The target is a four-helix bundle protein from the TACK group of archaea, and the sequence shown may be just one domain of it.

Target sequence: MSEDAFKRLSYSLNQLFNTISNLDERDQRSLMILRSQLIRTLYWADRCLTDLRLRGEGKRESGDQQKST

The binder is an antibody Fv with a heavy and a light variable domain.

Starting design: VH: EVQLVQSGAEVKKPGESLKISCKGSGYSFTSHMIGWVRQMPGKGLEWMGIITPRNSVTRYSPSFQGQVTISADKSISTAYLQWSSLKASDTAMYYCARTDPTEGAFIFWGQGTLVTVSS VL: DIQMTQSPSSLSASVGDRVTITCRASQSVSGNLNWYQQKPGKAPKLLIYAADSLQSGVPSRFSGSGSGTDFTLTISSLQPEDFATYYCQQNLFGVYTFGQGTKVEVK

The two are predicted to dock like this:
Amino acid sequence: MSEDAFKRLSYSLNQLFNTISNLDERDQRSLMILRSQLIRTLYWADRCLTDLRLRGEGKRESGDQQKST
Amino acid sequence: EVQLVQSGAEVKKPGESLKISCKGSGYSFTSHMIGWVRQMPGKGLEWMGIITPRNSVTRYSPSFQGQVTISADKSISTAYLQWSSLKASDTAMYYCARTDPTEGAFIFWGQGTLVTVSS
Amino acid sequence: DIQMTQSPSSLSASVGDRVTITCRASQSVSGNLNWYQQKPGKAPKLLIYAADSLQSGVPSRFSGSGSGTDFTLTISSLQPEDFATYYCQQNLFGVYTFGQGTKVEVK
């Protein structure tokens, strides 16, 4: 599983926590930041789910490499 | 220009109360959290706690929970750090700092308030 | 609680030296690690946030690296104004913890 995707999800969750802790639901700027953070968090959650699905299919060949670039 | 201006130095005796202030300007005060940091003479930085001025929700470091009160008055863009009964061990420099609301780093700092507690 | 340990506690260096300071967290903080500089009688100044992002106005000779538990602040070529004390700070999920500091002194 890609450690990078999980690391990025964990980082995005912390940013979301900070944003929620200071949320002003009546302020357009606060809501735009929240929306952006939610989109970023969803993106990385989807990447983690994709990585888990590919691993669950168990079809990585011995010696096979993923695109390294 | 973002500024955090703290109240002046204090000389106190053990057992006295004290409330020091941190006034924010140059930004929307309720858009950012304010943290308090202690620095004892010759020692490092210690995070004491943080407040969200819009709703007065506070979070304390375990070492300071119950030892101080953090509050804010958003109508005058001011955060406070308060002791009900000072001890000699409270002698320190106290800083307020504004966090970045997404990254959490302390970007802007007040100039510090020196509190001296001696008999 | 997450504990932050800096190494070394102090060091002596000359202008032009490459200076490296390390910070170790007792458990993973992912990339939620900041670096501050403090000179005597002054408030701390943010240098690096998010482990490796340079704060606006900070000279490019400062750089941060690391993720998880092990982090490094590097000054590529020490300048006279860089003699100061440096602190790391983790800021995971509403908790803020400073390291004990590293004093950089003139040799």

The site runs mainly along a helical stretch of the target, from D4 to N22, and into the loop formed by L23, D24 and E25. Binder residues carry the prefix H: for the heavy chain or L: for the light chain, and target residues have none. Numbering is sequential along each chain and follows no antibody scheme.

All structures and outcomes here are computed, and none is measured in an assay. Each candidate is made from the incumbent, the best design so far, and compared with it.

Is the predicted effect of L:S30L on affinity positive, negative or null?

Result: Negative. L:S30, in CDR-L1, only grazes S10 of the target. With leucine there, the complex cannot be modelled with confidence, so the new contacts are unknown. A larger, hydrophobic side chain may fit poorly at this polar edge of the site. The starting design remains the incumbent.

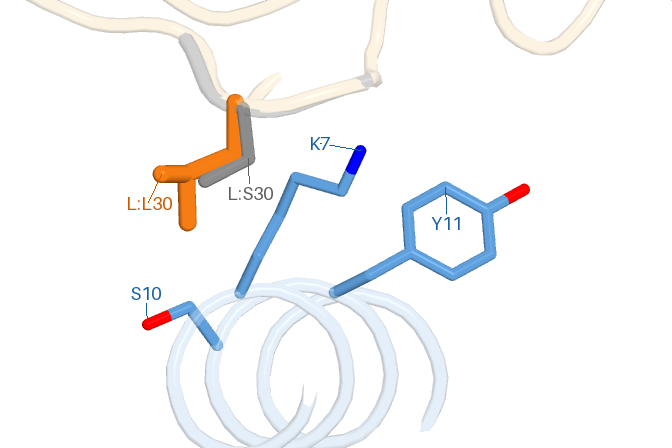
L:S30L is laid onto the earlier design's pose near K7, S10 and Y11, with the old side chain in gray, the new one in orange and target residues in blue. The close-ups each come from a single predicted structure, whose polar contacts are dashed; only those that persist from model to model count as bonds in the text.

Is predicted binding lost with H:M33L and L:A50M together?

Result: Yes, it declines. In the incumbent, H:M33 of CDR-H1 rests against N22, and L:A50 of CDR-L2 against Y11. The candidate has no reliable pose. Branched leucine may not follow methionine's path, or the long methionine may crowd Y11, but the two effects cannot be separated. Neither mutation is kept.

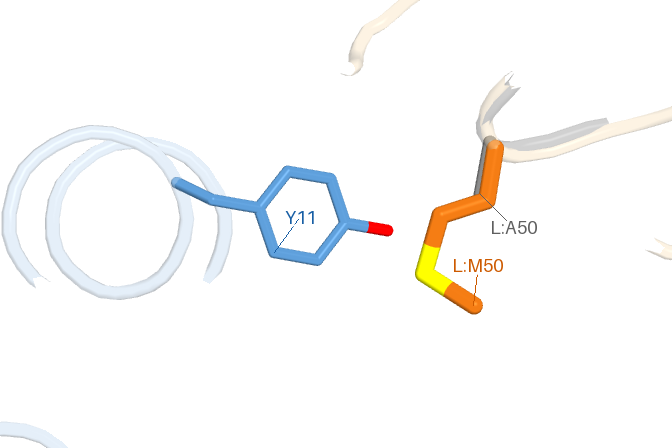
L:A50M is laid onto the earlier design's pose beside Y11.

Can you tell whether H:N55R damages the modelled interface?

Result: No damage is predicted, and binding likely benefits. H:N55, in CDR-H2, has no lasting contact with the target. Arginine reaches the target's loop, where it forms a salt bridge with E25 and a hydrogen bond to the backbone of L23. Its length and positive charge appear well suited to this acidic end of the site. Nearby, H:T52 gains packing against S21, while H:S31 loses its backbone hydrogen bond to N22. This candidate becomes the incumbent.

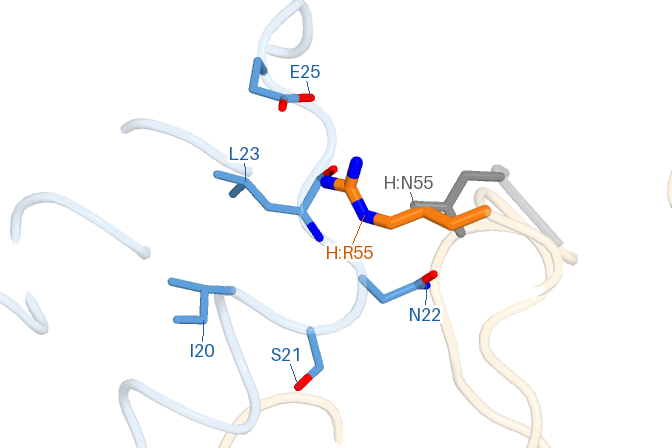
H:N55R is shown with I20, S21, N22, L23 and E25.

Does H:S31P favour predicted binding or disfavour it?

Result: It disfavours it. H:S31, in CDR-H1, now only brushes N22, whereas proline makes a backbone hydrogen bond to it. H:M33 also gains packing on N18, and L:N32 a hydrogen bond to S10. However, the salt bridge from H:R54 to D24 disappears, as do the hydrogen bonds from the H:T102 backbone to N18 and from H:E103 to Y11. The rigid proline may shift how the heavy chain sits, costing more than it gains. Serine stays.

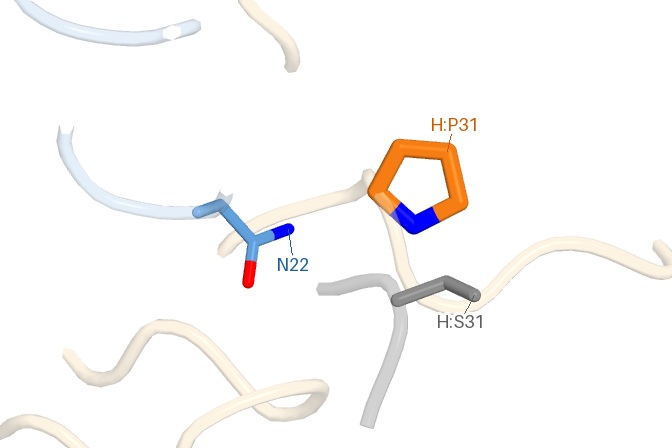
H:S31P is shown beside N22.

How should H:E103D rank against the incumbent in predicted binding?

Result: Below it. H:E103, in CDR-H3, hydrogen-bonds to Y11 and Q15. Aspartate keeps the negative charge but is one carbon shorter, and the resulting pose is uncertain. The carboxylate probably needs glutamate's full reach to meet these partners, so charge alone seems insufficient. The mutation is dropped.

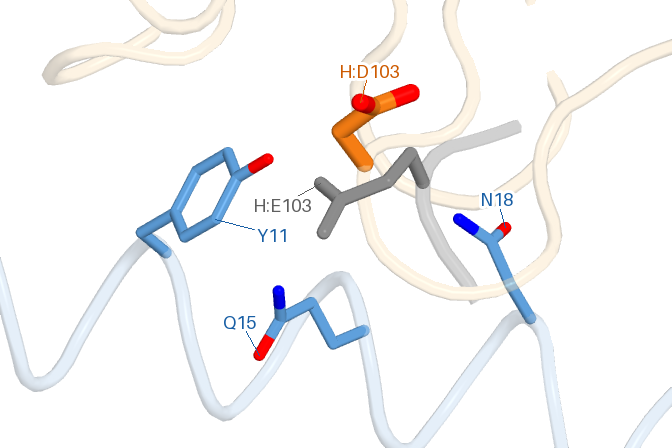
H:E103D is shown with Y11, Q15 and N18.

What consequence do H:S31I and H:T102Q have for predicted binding?

Result: It becomes weaker. Isoleucine at H:31 stays at the fringe of N22, much as serine does. In CDR-H3, the backbone hydrogen bond from H:T102 to N18 gives way to one from H:Q102 to Q15. H:M33 gains packing on N18, but L:F93 loses its packing on L13. A small shift along the helix could explain the decline, though neither mutation can be blamed alone. Both are discarded.

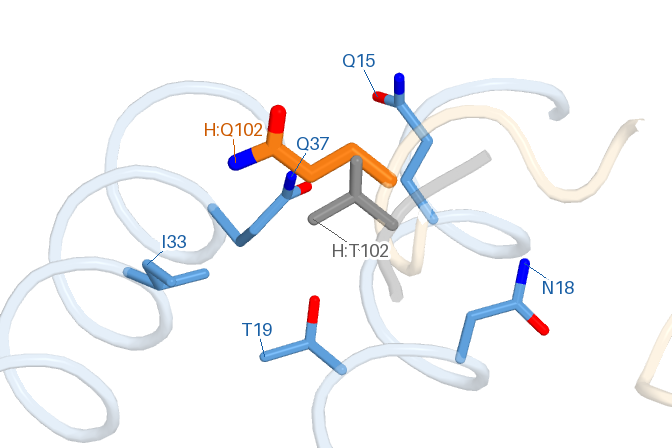
H:T102Q is shown with Q15, N18, T19, I33 and Q37.

Is the computed effect of H:R54K on affinity positive, negative or null?

Result: Negative. H:R54, in CDR-H2, lies against N22 and D24, hydrogen-bonds to the N22 backbone and forms a salt bridge with D24. The lysine candidate yields no dependable pose. Lysine is also positive, but it lacks the broad, flat guanidinium group that probably lets arginine engage a backbone carbonyl and a carboxylate at once. Arginine is retained.

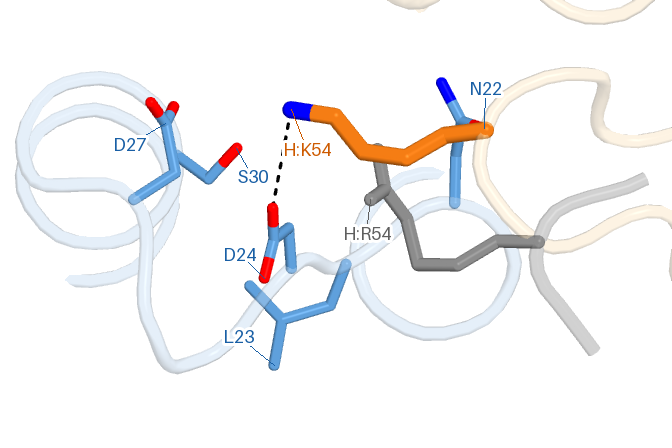
H:R54K is shown with N22, L23, D24, D27 and S30 of the target.

Is modelled binding lost with L:S30I?

Result: Yes, it declines. In the present incumbent, L:S30 hydrogen-bonds to S10. Isoleucine has no hydroxyl to offer, and the model cannot settle on a placement for this candidate. Together with the leucine result, this suggests that bulky aliphatic side chains are a poor match here. The incumbent stands.

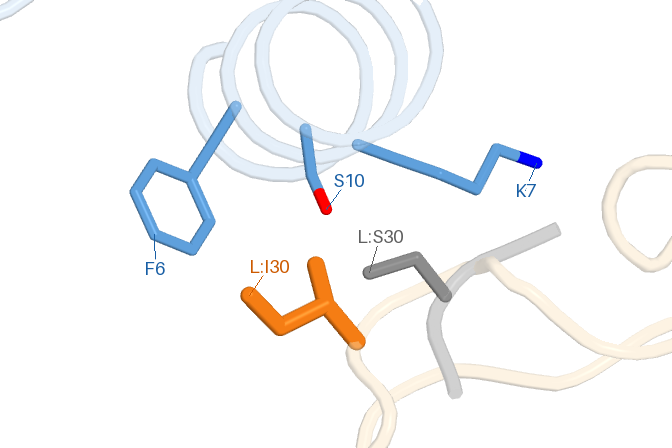
L:S30I is shown with F6, K7 and S10.

Can you tell whether L:G31S and L:G94P together damage the modelled interface?

Result: Yes, binding likely suffers, and by a large margin. Both glycines are at the edge of contact, L:G31 of CDR-L1 near Y11 and L:G94 of CDR-L3 near F17. No trustworthy pose emerges once they are replaced. Proline restricts the backbone and could distort CDR-L3 right beside L:F93, which packs against the helix, but this pairing does not isolate it. Neither mutation goes forward.

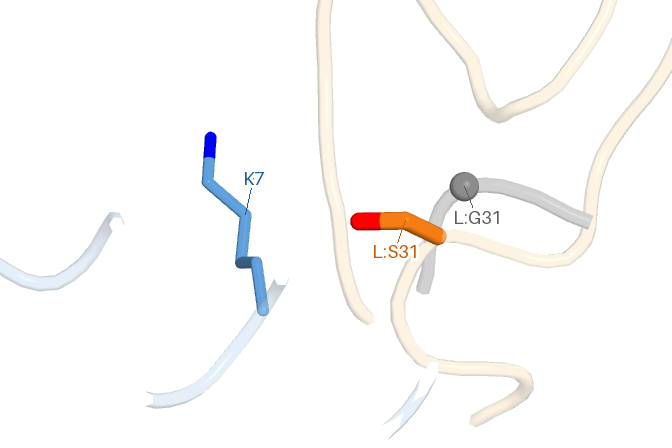
L:G31S is shown near K7.

Does L:G31D favour computed binding or disfavour it?

Result: Neither, it seems. Aspartate packs against Y11, which glycine hardly reaches. Meanwhile L:S30 loses its hydrogen bond to S10, and the framework residue L:S67 loses its packing on K7. The gain and the losses may roughly cancel. Position L:31 evidently has room for a side chain, but the incumbent keeps its glycine.

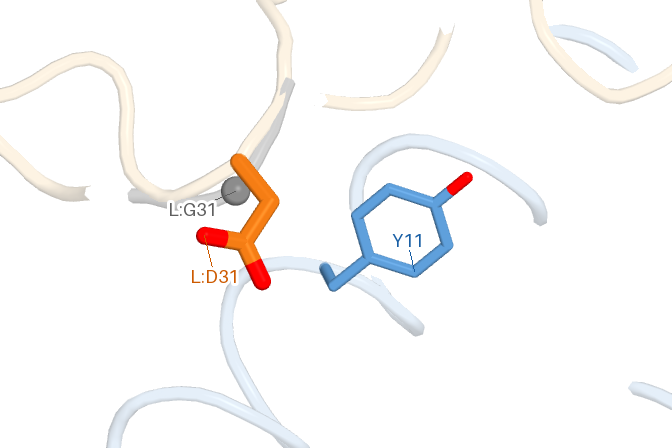
L:G31D is shown beside Y11.

How should the candidate with H:E103Q and H:G104S rank against the incumbent in modelled binding?

Result: Below it. The hydrogen bonds from H:E103 to Y11 and Q15 are replaced by a backbone hydrogen bond from glutamine to Y11. Serine at H:104 hydrogen-bonds to N18, which glycine only skims. The H:T102 backbone switches from N18 to Y11 and Q15, and H:M33 gains packing on N18. On the light chain, L:S30 lets go of S10 and L:S67 of K7.

CDR-H3 appears to settle into a less favourable arrangement. With the aspartate result, this hints that H:103 needs both length and charge, although H:G104S may share the blame. Both mutations are dropped.

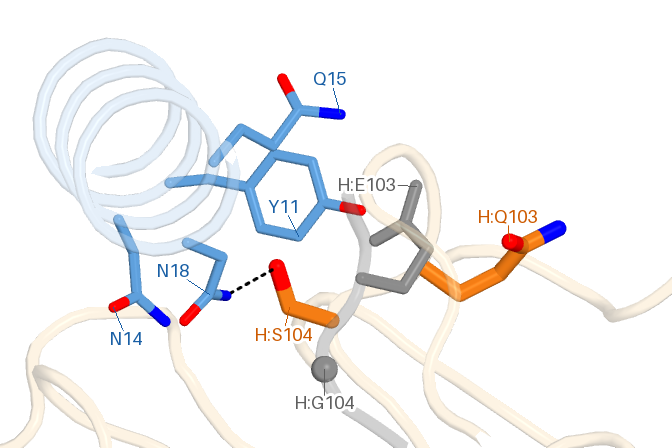
H:E103Q and H:G104S are shown with Y11, N14, Q15 and N18.

What consequence do H:S31A and L:L92F have for computed binding?

Result: It becomes weaker. Alanine at H:31 is as marginal to N22 as serine is. L:L92, in CDR-L3, packs against N14, whereas phenylalanine only grazes S10 and N14. H:M33 gains packing on N18, without rescuing the candidate. The flat ring may fit less snugly than leucine, though a cost from the alanine cannot be excluded. The incumbent is unchanged.

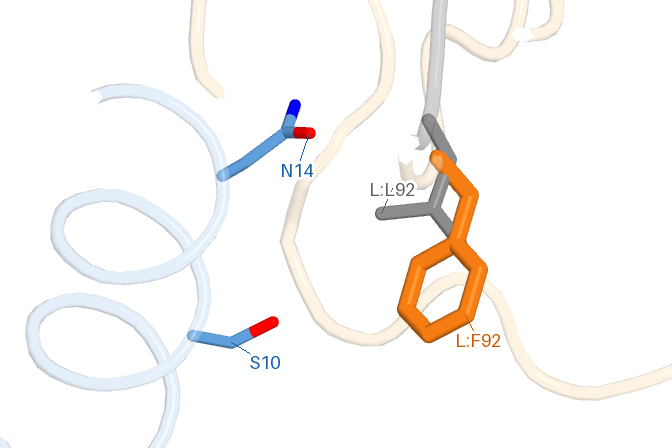
L:L92F is shown with S10 and N14.

Is the modelled effect of L:N32F on affinity positive, negative or null?

Result: Strongly negative. L:N32, in CDR-L1, packs against Y11 and N14 and hydrogen-bonds to N14. With phenylalanine, the complex has no credible pose. The ring cannot replace that hydrogen bond and is probably too large for a spot so close to the helix. Asparagine stays.

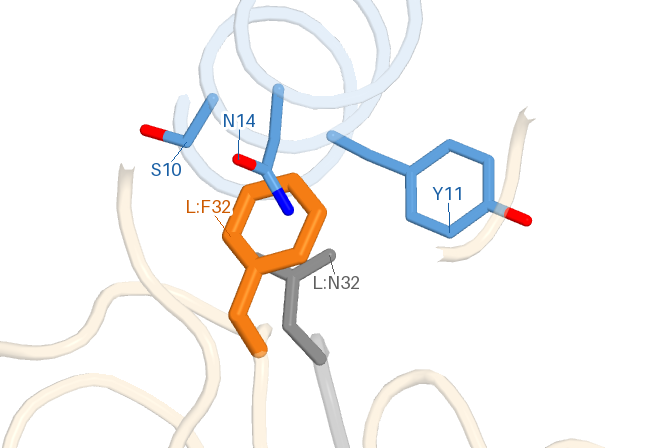
L:N32F is shown with S10, Y11 and N14.

Is computed binding lost with H:T52S and L:D52E together?

Result: No, it is gained. H:T52, in CDR-H2, packs against S21 and N22, whereas the smaller serine hydrogen-bonds to N22 and to the backbone of S21. In CDR-L2, L:D52 has no stable contact, but the longer glutamate forms a salt bridge with K7. H:S31 also recovers its backbone hydrogen bond to N22, H:M33 packs on S21, and H:R55 hydrogen-bonds to the I20 backbone.

Removing threonine's methyl group may let the heavy chain sit closer, while glutamate supplies reach at the other end of the site. The credit belongs to the pair, and both mutations enter the new incumbent.

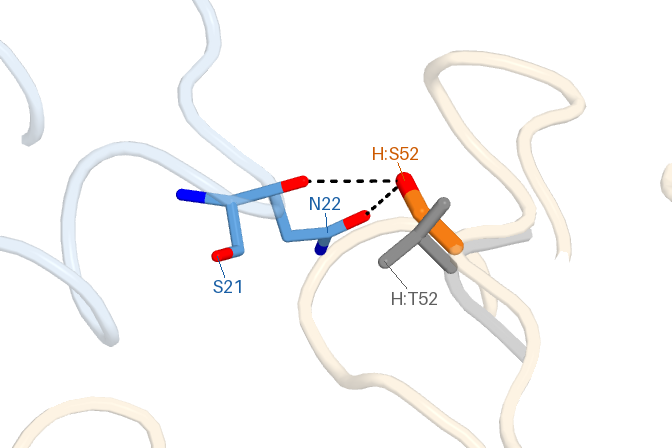
H:T52S is shown with S21 and N22.

Can you tell whether L:N91G damages the predicted interface?

Result: Yes, binding likely suffers. L:N91, in CDR-L3, hydrogen-bonds to N14 through its backbone, and glycine keeps that bond. The changes appear in the heavy chain: H:R54 loses its salt bridge with D24, and H:R55 loses its bond to the I20 backbone while gaining packing on N22. The local contacts do not explain the decline, though asparagine may help hold the loops in shape. It is retained.

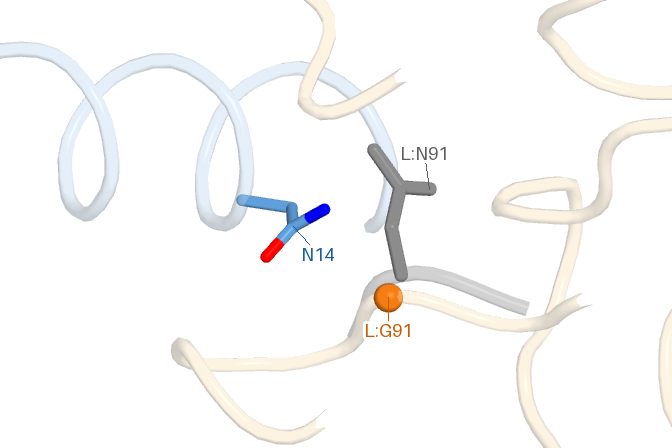
L:N91G is shown beside N14.

Does L:G31Y favour modelled binding or disfavour it?

Result: It favours it strongly. Where glycine scarcely meets Y11, tyrosine packs against K7, R8 and Y11 and hydrogen-bonds to D4. Its neighbour L:S30 also gains packing on K7. The ring seems to cover an unused surface made of Y11 and the long stems of lysine and arginine, most of which the short aspartate does not reach. This candidate becomes the incumbent.

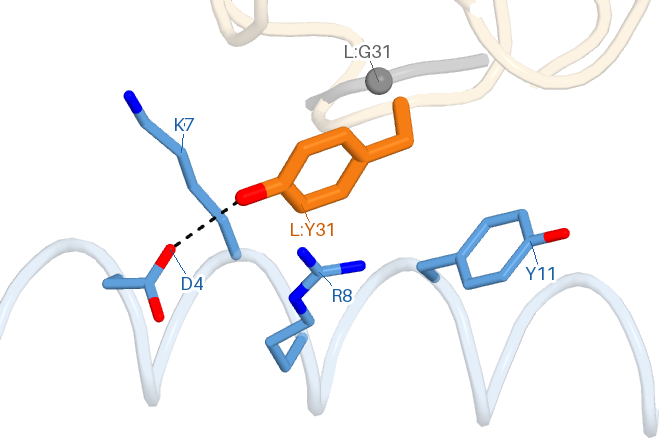
L:G31Y is shown with D4, K7, R8 and Y11.

How should the candidate with L:S30N and L:F93I rank against the incumbent in computed binding?

Result: Far below it. L:S30 packs against K7, while asparagine packs against S10 instead. L:F93, in CDR-L3, spans L13, N14 and F17. Isoleucine keeps the packing on N14 and F17 and the backbone hydrogen bond to N14, but no longer reaches L13. L:N32 gains packing on Y11. Poorer coverage of the hydrophobic patch is a plausible cause, yet the other replacements of L:S30 also rank lower, so either mutation may contribute. Neither is kept.

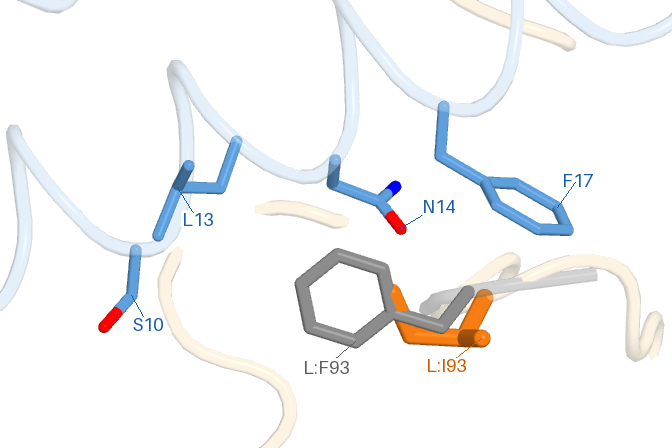
L:F93I is shown with S10, L13, N14 and F17.

What consequence does L:Y31F have for predicted binding?

Result: Essentially none. Phenylalanine preserves the packing on K7, R8 and Y11 and gives up the hydrogen bond to D4. Since it differs from tyrosine only by the hydroxyl, the ring probably supplies most of the benefit at this position. The incumbent keeps tyrosine.

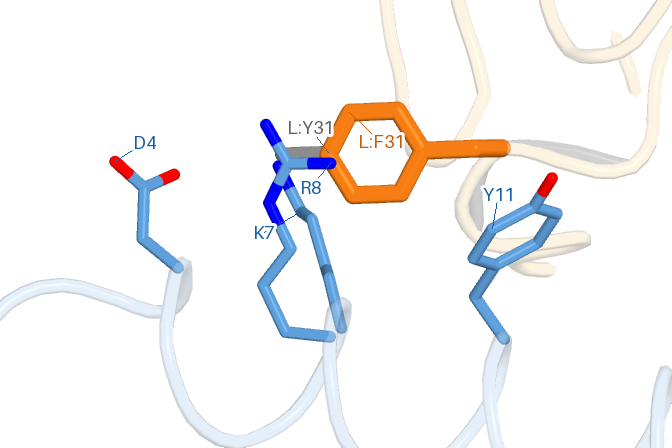
L:Y31F is shown with D4, K7, R8 and Y11.

The best design overall carries H:T52S, H:N55R, L:G31Y and L:D52E. It is predicted to bind far better than the starting design, and its interface is modelled with confidence.

Final design: VH: EVQLVQSGAEVKKPGESLKISCKGSGYSFTSHMIGWVRQMPGKGLEWMGIISPRRSVTRYSPSFQGQVTISADKSISTAYLQWSSLKASDTAMYYCARTDPTEGAFIFWGQGTLVTVSS VL: DIQMTQSPSSLSASVGDRVTITCRASQSVSYNLNWYQQKPGKAPKLLIYAAESLQSGVPSRFSGSGSGTDFTLTISSLQPEDFATYYCQQNLFGVYTFGQGTKVEVK

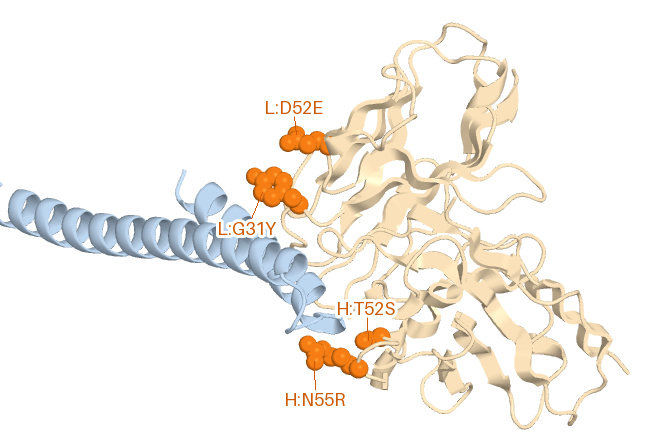
The whole final complex is shown with the target in pale blue, the binder in pale orange and the side chains that differ from the start as orange spheres.

What does this target want from a binder? At the start of the helix, the predictions favour an aromatic ring at L:31 lying across K7, R8 and Y11, with the hydroxyl optional. L:E52 arrives as part of a favourable pair, but its salt bridge with K7 is not among the final contacts, so its role is less certain.

Along the middle of the helix, they favour keeping the small polar L:N32 on N14, supported by L:L92 and the backbones of L:N91 and L:F93. The L:F93 ring covers L13 and F17, H:E103 provides a long acidic side chain for Y11 and Q15, and the H:T102 backbone holds N18. Where the helix turns into the loop, they favour arginines at H:54 and H:55, which pair with D24 and E25 and bond to the target's backbone. The small hydroxyl-bearing H:S52 sits beside them on S21 and N22, though it is never tested alone.

The predictions argue against bulky aliphatic residues at L:30, a phenylalanine ring at L:32, proline at H:31 and glycine at L:91. They also warn against assuming that equal charge means equal fit, since H:E103D and H:R54K both rank lower. The gains come from adding reach or surface where the binder has little contact, and from a subtle trim made alongside one such extension, while the established contacts stay largely in place.